A phenylalanine on a loop of the transcriptional regulator MraZ marks the site considered here, beside a group of helical aromatic residues with charged side chains around it. MraZ is the target, and the binder is a 73-residue miniprotein with three helices. Everything said here about structures and binding comes from computational prediction, not measurement.

Target sequence: MFMGEYQHAIDPKGRLFMPARLRESLGEAFVATKGLDGCLFVYPKEEWKRLEEKLKALPFTRADARAFQRFFFSGAGECEVDKQGRILVPAHLREHAALEKDVVIIGAGARVEIWSRERWSKYNEKAAPSYEEVAEKLIDFDL

Starting binder sequence: SNPDDAGMTANEFAAQAFEALKLIRELATPPADIEKARELRRQVEAAKDGDPAKARKIRDQVWALLIEVLSNQ

Each variant makes substitutions in the working design, the best binder so far, and is compared with it.

## Variant 1: W63 and I67

What do W63->K and I67->R do in helix 3? They are predicted to weaken binding greatly and are dropped. The original tryptophan lies against target A67, F68 and F71, and the isoleucine against F68, F71 and F72. The variant cannot be placed reliably, probably because burying charges on this aromatic surface is costly.

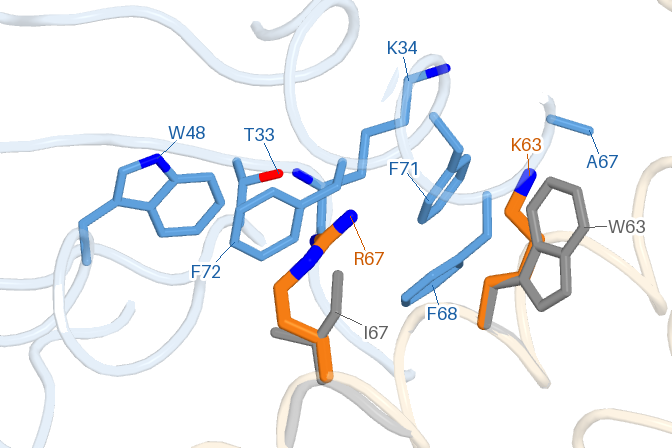
W63->K and I67->R overlaid on the earlier pose, with old side chains gray, new ones orange and target residues, including F68, F71 and F72, blue. These views use one predicted model apiece and draw its polar contacts as dashes; the text counts only contacts that most of the models share.

## Variant 2: K36 and S71

How does the binder fare with K36->M in helix 2 and S71->V in helix 3? The calculation strongly disfavors the pair, finding no dependable pose. Methionine cannot keep the lysine's salt bridge to target D37. Valine, replacing a serine beside target R50 and L51, has a branched shape that suits helices poorly. Either could be responsible.

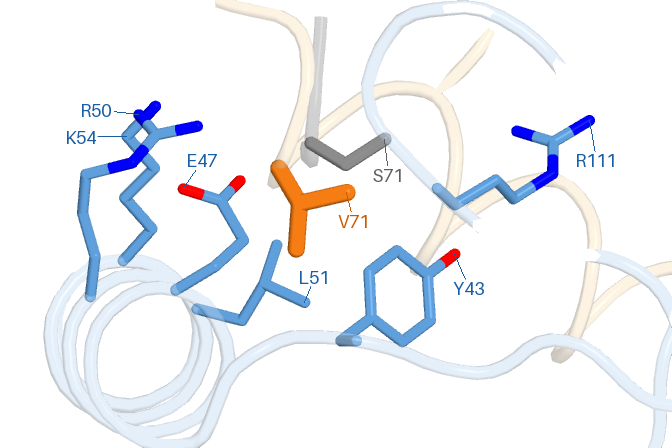
S71->V overlaid on the earlier pose, near target Y43, R50 and L51.

## Variant 3: E19 and L23

What follows from E19->N and L23->F in helix 1? Predicted binding is about the same, so the working design stays. Asparagine hydrogen-bonds to target D64, where glutamate faced a like charge, but gives up contacts with target F60 and T61. Phenylalanine adds target L58 to the leucine's P59 and F60. Gains and losses may cancel.

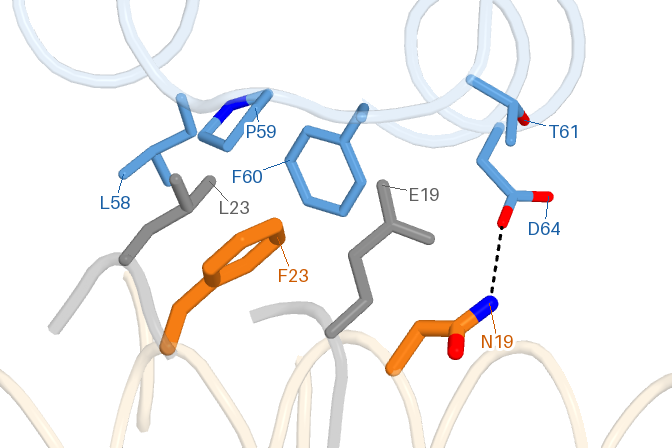
E19->N and L23->F beside target L58, P59, F60, T61 and D64.

## Variant 4: E19 and S71

Does trimming side chains with E19->D and S71->A matter? The calculation shows no real preference, and neither is kept. Aspartate loses the glutamate's packing and still sits near the negative target D64. Alanine touches target Y43 as well as L51, while the backbone hydrogen bond to R50 disappears.

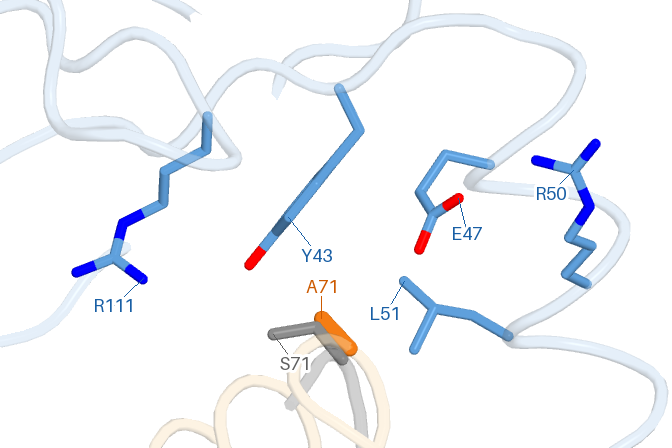
S71->A among target Y43, R50 and L51.

## Variant 5: N2 and D4

What about N2->G and D4->V in the binder's opening loop? They leave predicted binding essentially unchanged and are set aside. Glycine loses a hydrogen bond to the backbone of target A67, and valine rests against target R70 without the aspartate's salt bridge. These polar links appear to contribute little.

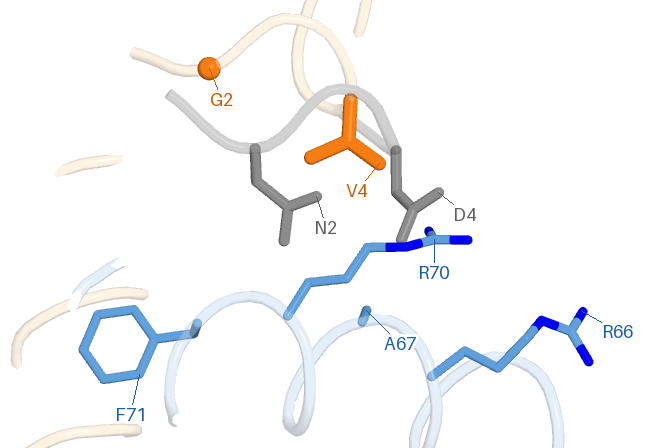
N2->G and D4->V near target A67 and R70.

## Variant 6: E19 and P30

How do E19->S and the loop substitution P30->D compare? They come out level with the working design, which stays. Serine only grazes target D64, shedding both the glutamate's contacts and its charge repulsion. Binder position 30 has no lasting contact with the target in either form.

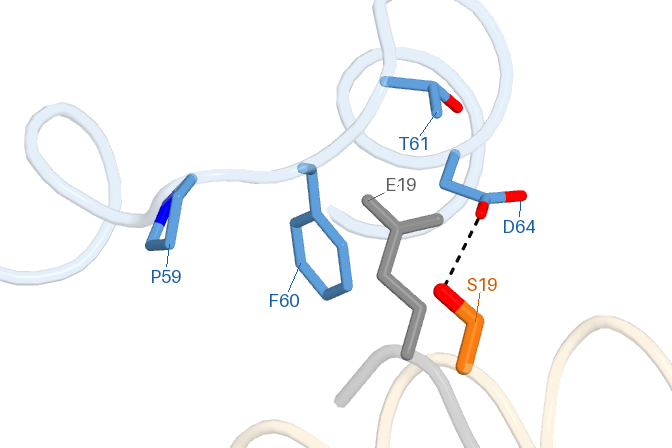
E19->S beside target F60, T61 and D64.

## Variant 7: L23 and E39

What happens with L23->R in helix 1 and E39->D in helix 2? Computed binding hardly moves, and neither is retained. Arginine meets target P59 and F60 as leucine does, presumably through the hydrocarbon part of its side chain. Neither acid at binder position 39 engages the target steadily.

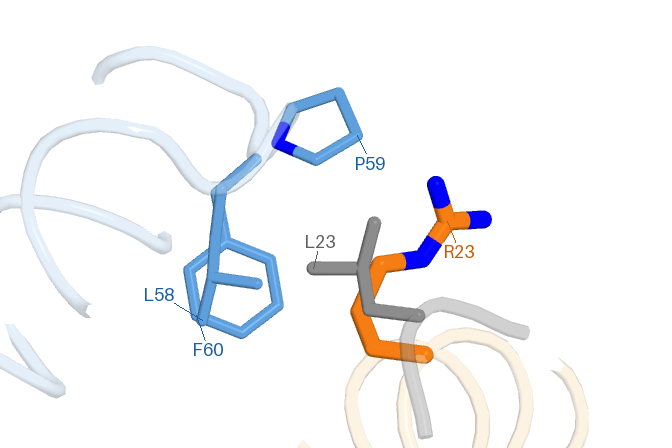
L23->R beside target L58, P59 and F60.

## Variant 8: L65 and I67

How does helix 3 respond to L65->G and I67->T? The pair is heavily disfavored by the calculation, with no trustworthy bound arrangement. Glycine removes the side chain that covers target L36 and may loosen the helix. Threonine brings a hydroxyl where isoleucine meets target F68, F71 and F72, a likely mismatch.

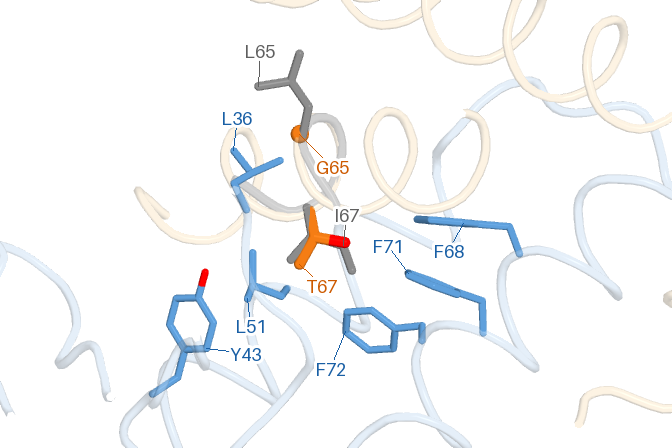
L65->G and I67->T overlaid on the earlier pose, with target L36, F68, F71 and F72.

## Variant 9: L23 and S71

What comes of pairing L23->I with S71->E? This is predicted to strengthen binding, and it becomes the working design. Isoleucine keeps the contacts with target P59 and F60, and binder A20 now also meets F60. Glutamate gives up the serine's contact with target L51 but lies against Y43 and A110, hydrogen-bonds to Y43 and forms a salt bridge with R111. Its longer reach is a plausible explanation, though the substitutions are not tested separately.

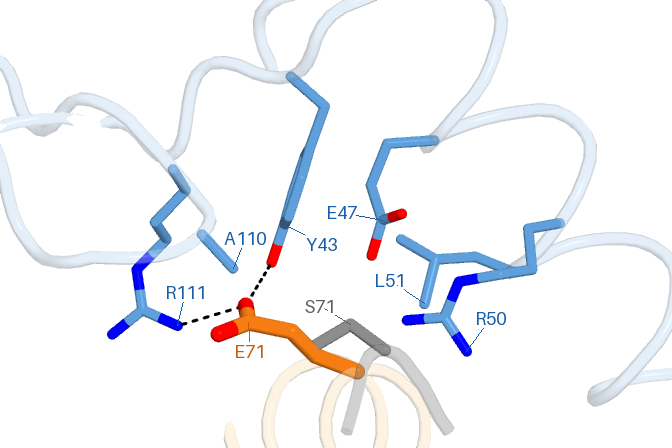
S71->E among target Y43, A110 and R111.

## Variant 10: R42

What does R42->T do on its own in helix 2? It is predicted to weaken binding sharply, so arginine stays. That arginine sits near the like charge of target K137, and removing it might be expected to help, yet the variant has no reliable pose. The contacts do not explain this result.

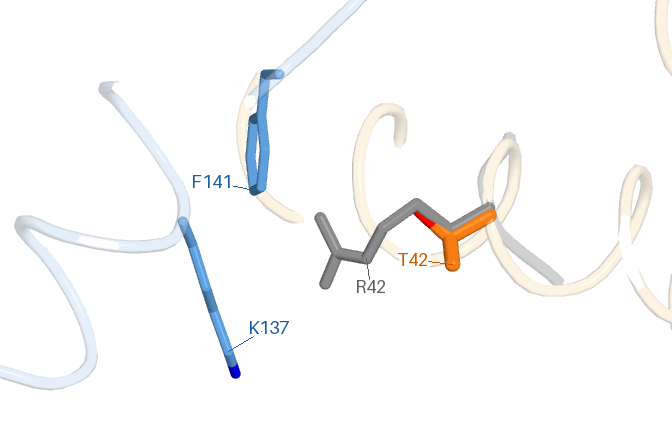
R42->T overlaid on the earlier pose, near target K137 and F141.

## Variant 11: K48 and I67

How do K48->A in helix 2 and I67->L in helix 3 fare? The calculation strongly disfavors them and cannot place the binder with confidence. The lysine has no steady target partner, whereas the isoleucine fits among target Y43, F68, F71 and F72. Leucine is similarly hydrophobic but branches differently, so shape may matter here, although an indirect effect of losing the lysine remains possible.

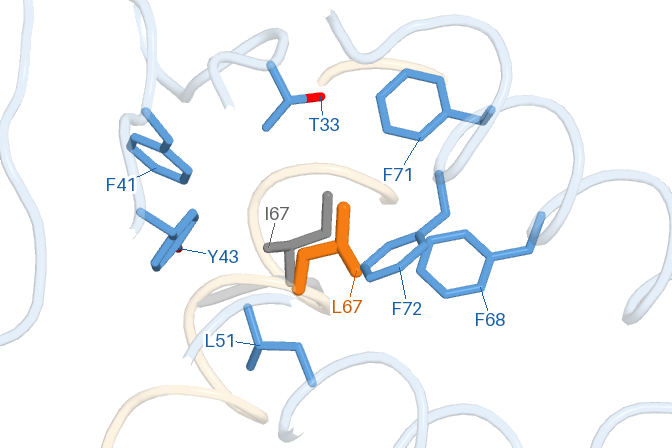
I67->L overlaid on the earlier pose, among target Y43, F68, F71 and F72.

## Variant 12: A64

What is the effect of A64->L in helix 3? It is favored by the calculation and joins the working design. Alanine touches target G35 and L36, while leucine also reaches K34 and F71. Nearby contacts shift, with binder E68 gaining target L36 and binder I67 losing target Y43. As the only substitution, leucine earns the credit, probably by filling space that alanine leaves open.

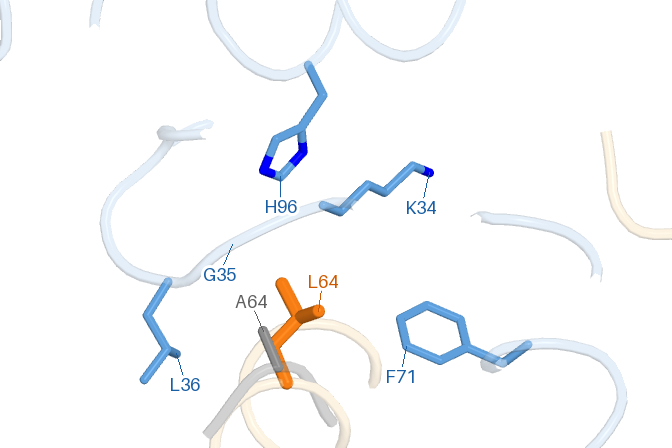
A64->L beside target K34, G35, L36 and F71.

## Variant 13: E19 and E71

Where do E19->S and E71->F lead? Together they are predicted to strengthen binding, and both are carried forward. Phenylalanine gives up the glutamate's hydrogen bond to target Y43 and salt bridge to R111, resting instead against Y43, A110 and R111. An aromatic ring can suit both tyrosine and the flat end of arginine. Serine only brushes target F60 and D64 but removes a charge repulsion. Its neutral showing in variant 6 hints that the ring matters more, without proving it.

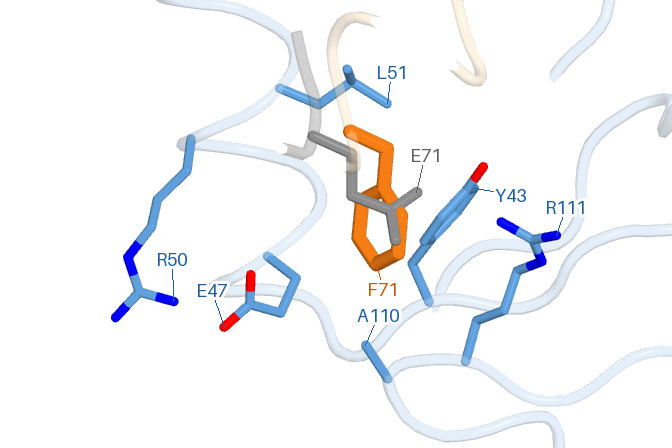
E71->F among target Y43, A110 and R111.

## Variant 14: I24 and R41

Do I24->V in helix 1 and R41->Y in helix 2 make a difference? Very little in the prediction, and the working design stands. Binder position 24 has no stable target contact either way. Tyrosine loses the arginine's contact with target L143, suggesting that this touch at the chain's end is dispensable.

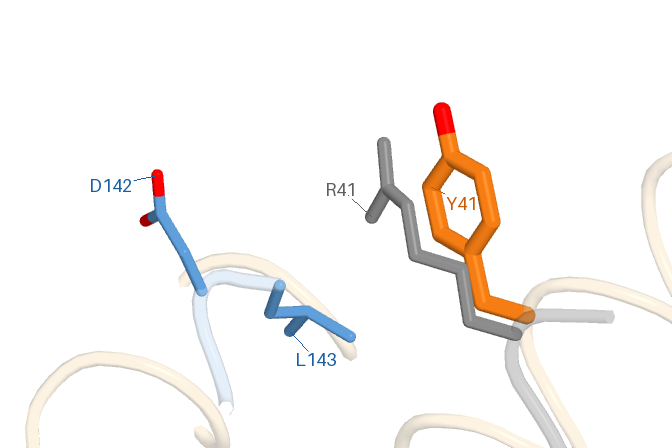
R41->Y near target D142 and L143.

## Variant 15: R38 and L65

What if R38->N in helix 2 accompanies L65->M in helix 3? Modelled binding is much the same, and neither is adopted. The arginine hydrogen-bonds to the backbone of target K137 and L138 and also lies along D140 and F141. Asparagine loses all of this, while methionine preserves the leucine's hydrophobic contact with target L36.

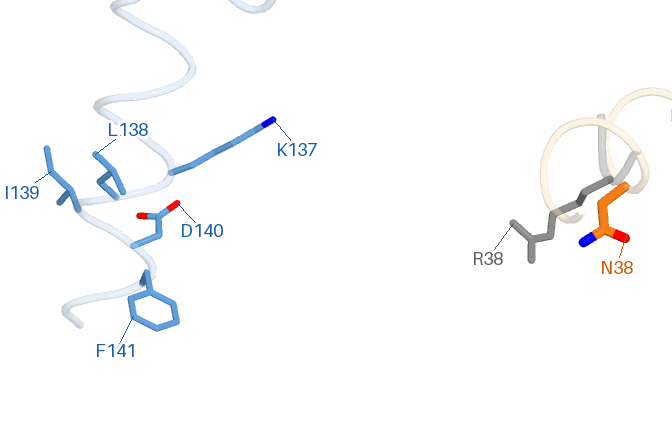
R38->N beside target K137, L138, D140 and F141.

## Variant 16: E26 and E35

What results from replacing acids through E26->K in helix 1 and E35->A in helix 2? The calculation is indifferent, so both glutamates stay. Binder position 26 holds no steady contact before or after. Alanine loses a salt bridge to target K137, which may be worth little in competition with water.

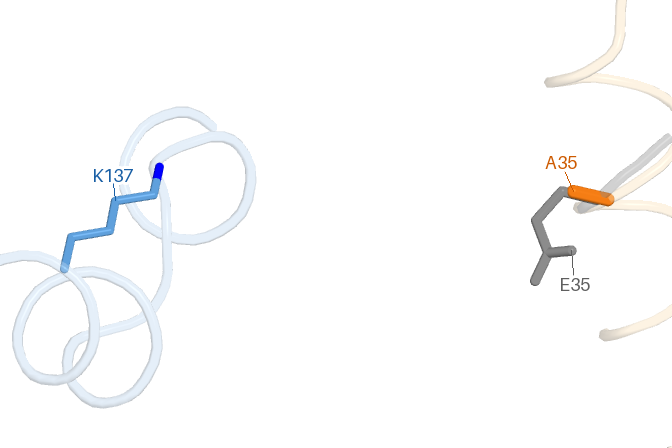
E35->A beside target K137.

## Variant 17: A20 and L65

How are the larger side chains of A20->M in helix 1 and L65->W in helix 3 received? They are predicted to weaken binding markedly and are rejected. Methionine keeps target F60 and adds D64, and tryptophan still meets target L36. However, binder I23 loses target P59, and binder K36 loses its salt bridge to target D37. Extra bulk at either position may push the binder out of its fit.

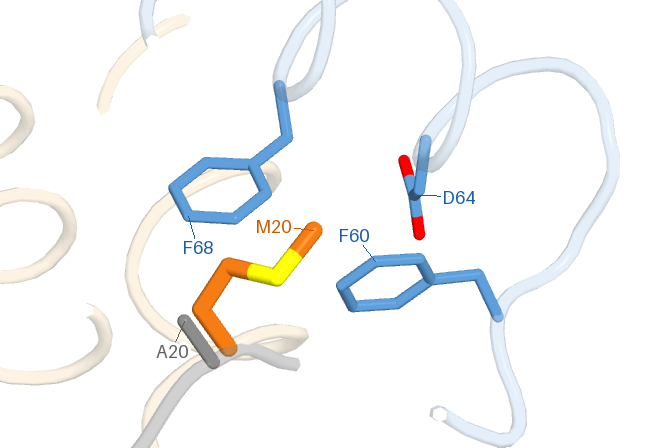
A20->M near target F60, D64 and F68.

## Variant 18: R38

What does reversing a charge with R38->E do? Predicted binding stays about level, and the working design is unchanged. Glutamate keeps none of the arginine's contacts with target K137, L138, D140 and F141. In agreement with variant 15, an extensive set of contacts seems to count for little.

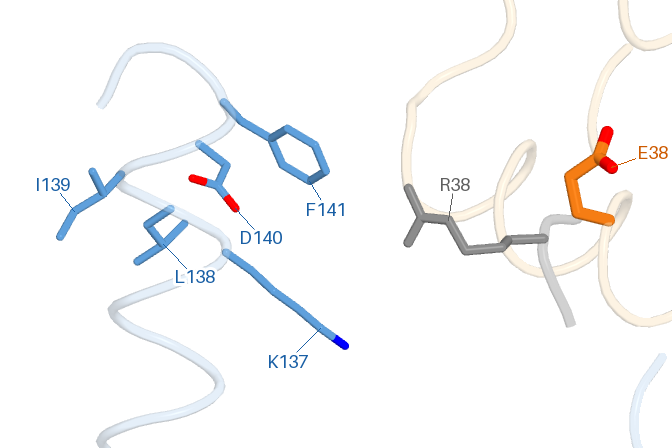
R38->E beside target K137, L138, D140 and F141.

## Variant 19: I34 and L66

How do I34->V in helix 2 and L66->E in helix 3 turn out? They are strongly disfavored by the calculation, leaving no convincing pose. Valine shortens a side chain that touches target L138 and F141. Glutamate puts a charge where leucine nestles among target L58, F60 and F68, which seems the likelier cause, though the pair cannot settle that.

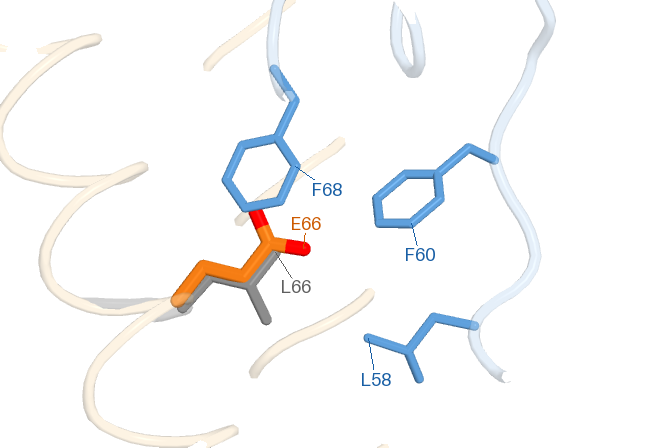
L66->E overlaid on the earlier pose, among target L58, F60 and F68.

## The final design and what MraZ wants

The best design is variant 13, which the calculation favors by a wide margin over the start. Its net substitutions are E19->S, L23->I, A64->L and S71->F.

Final binder sequence: SNPDDAGMTANEFAAQAFSALKIIRELATPPADIEKARELRRQVEAAKDGDPAKARKIRDQVWLLLIEVLFNQ

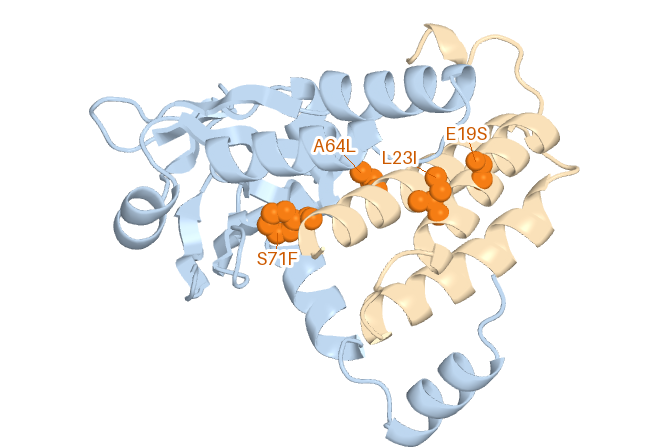
The whole final complex, with the target pale blue, the binder pale orange and side chains that differ from the start as orange spheres.

The predictions favor an interface carried by hydrophobic side chains on binder helix 3. Tryptophan at 63 and isoleucine at 67 together cover target F68, F71 and F72, while leucine at 66 meets target L58, F60 and F68. Leucine is preferred over alanine at 64. At 71, the favored variants have a side chain that reaches target Y43, A110 and R111, with phenylalanine in the best.

Around this core, the calculation accepts leucine or methionine at binder position 65 and varied side chains at 19 and 23. It is largely indifferent to the contacts made by positions 2, 4, 35, 38 and 41. It favors keeping binder R42, for unclear reasons, and possibly the salt bridge from binder K36 to target D37.

The disfavored pairs suggest avoiding charge at binder positions 63, 66 and 67, and treating even a conservative substitution at 67 with caution. They also warn against glycine at 65, valine at 71 and added bulk at 20 and 65 together, although none of these is tested alone.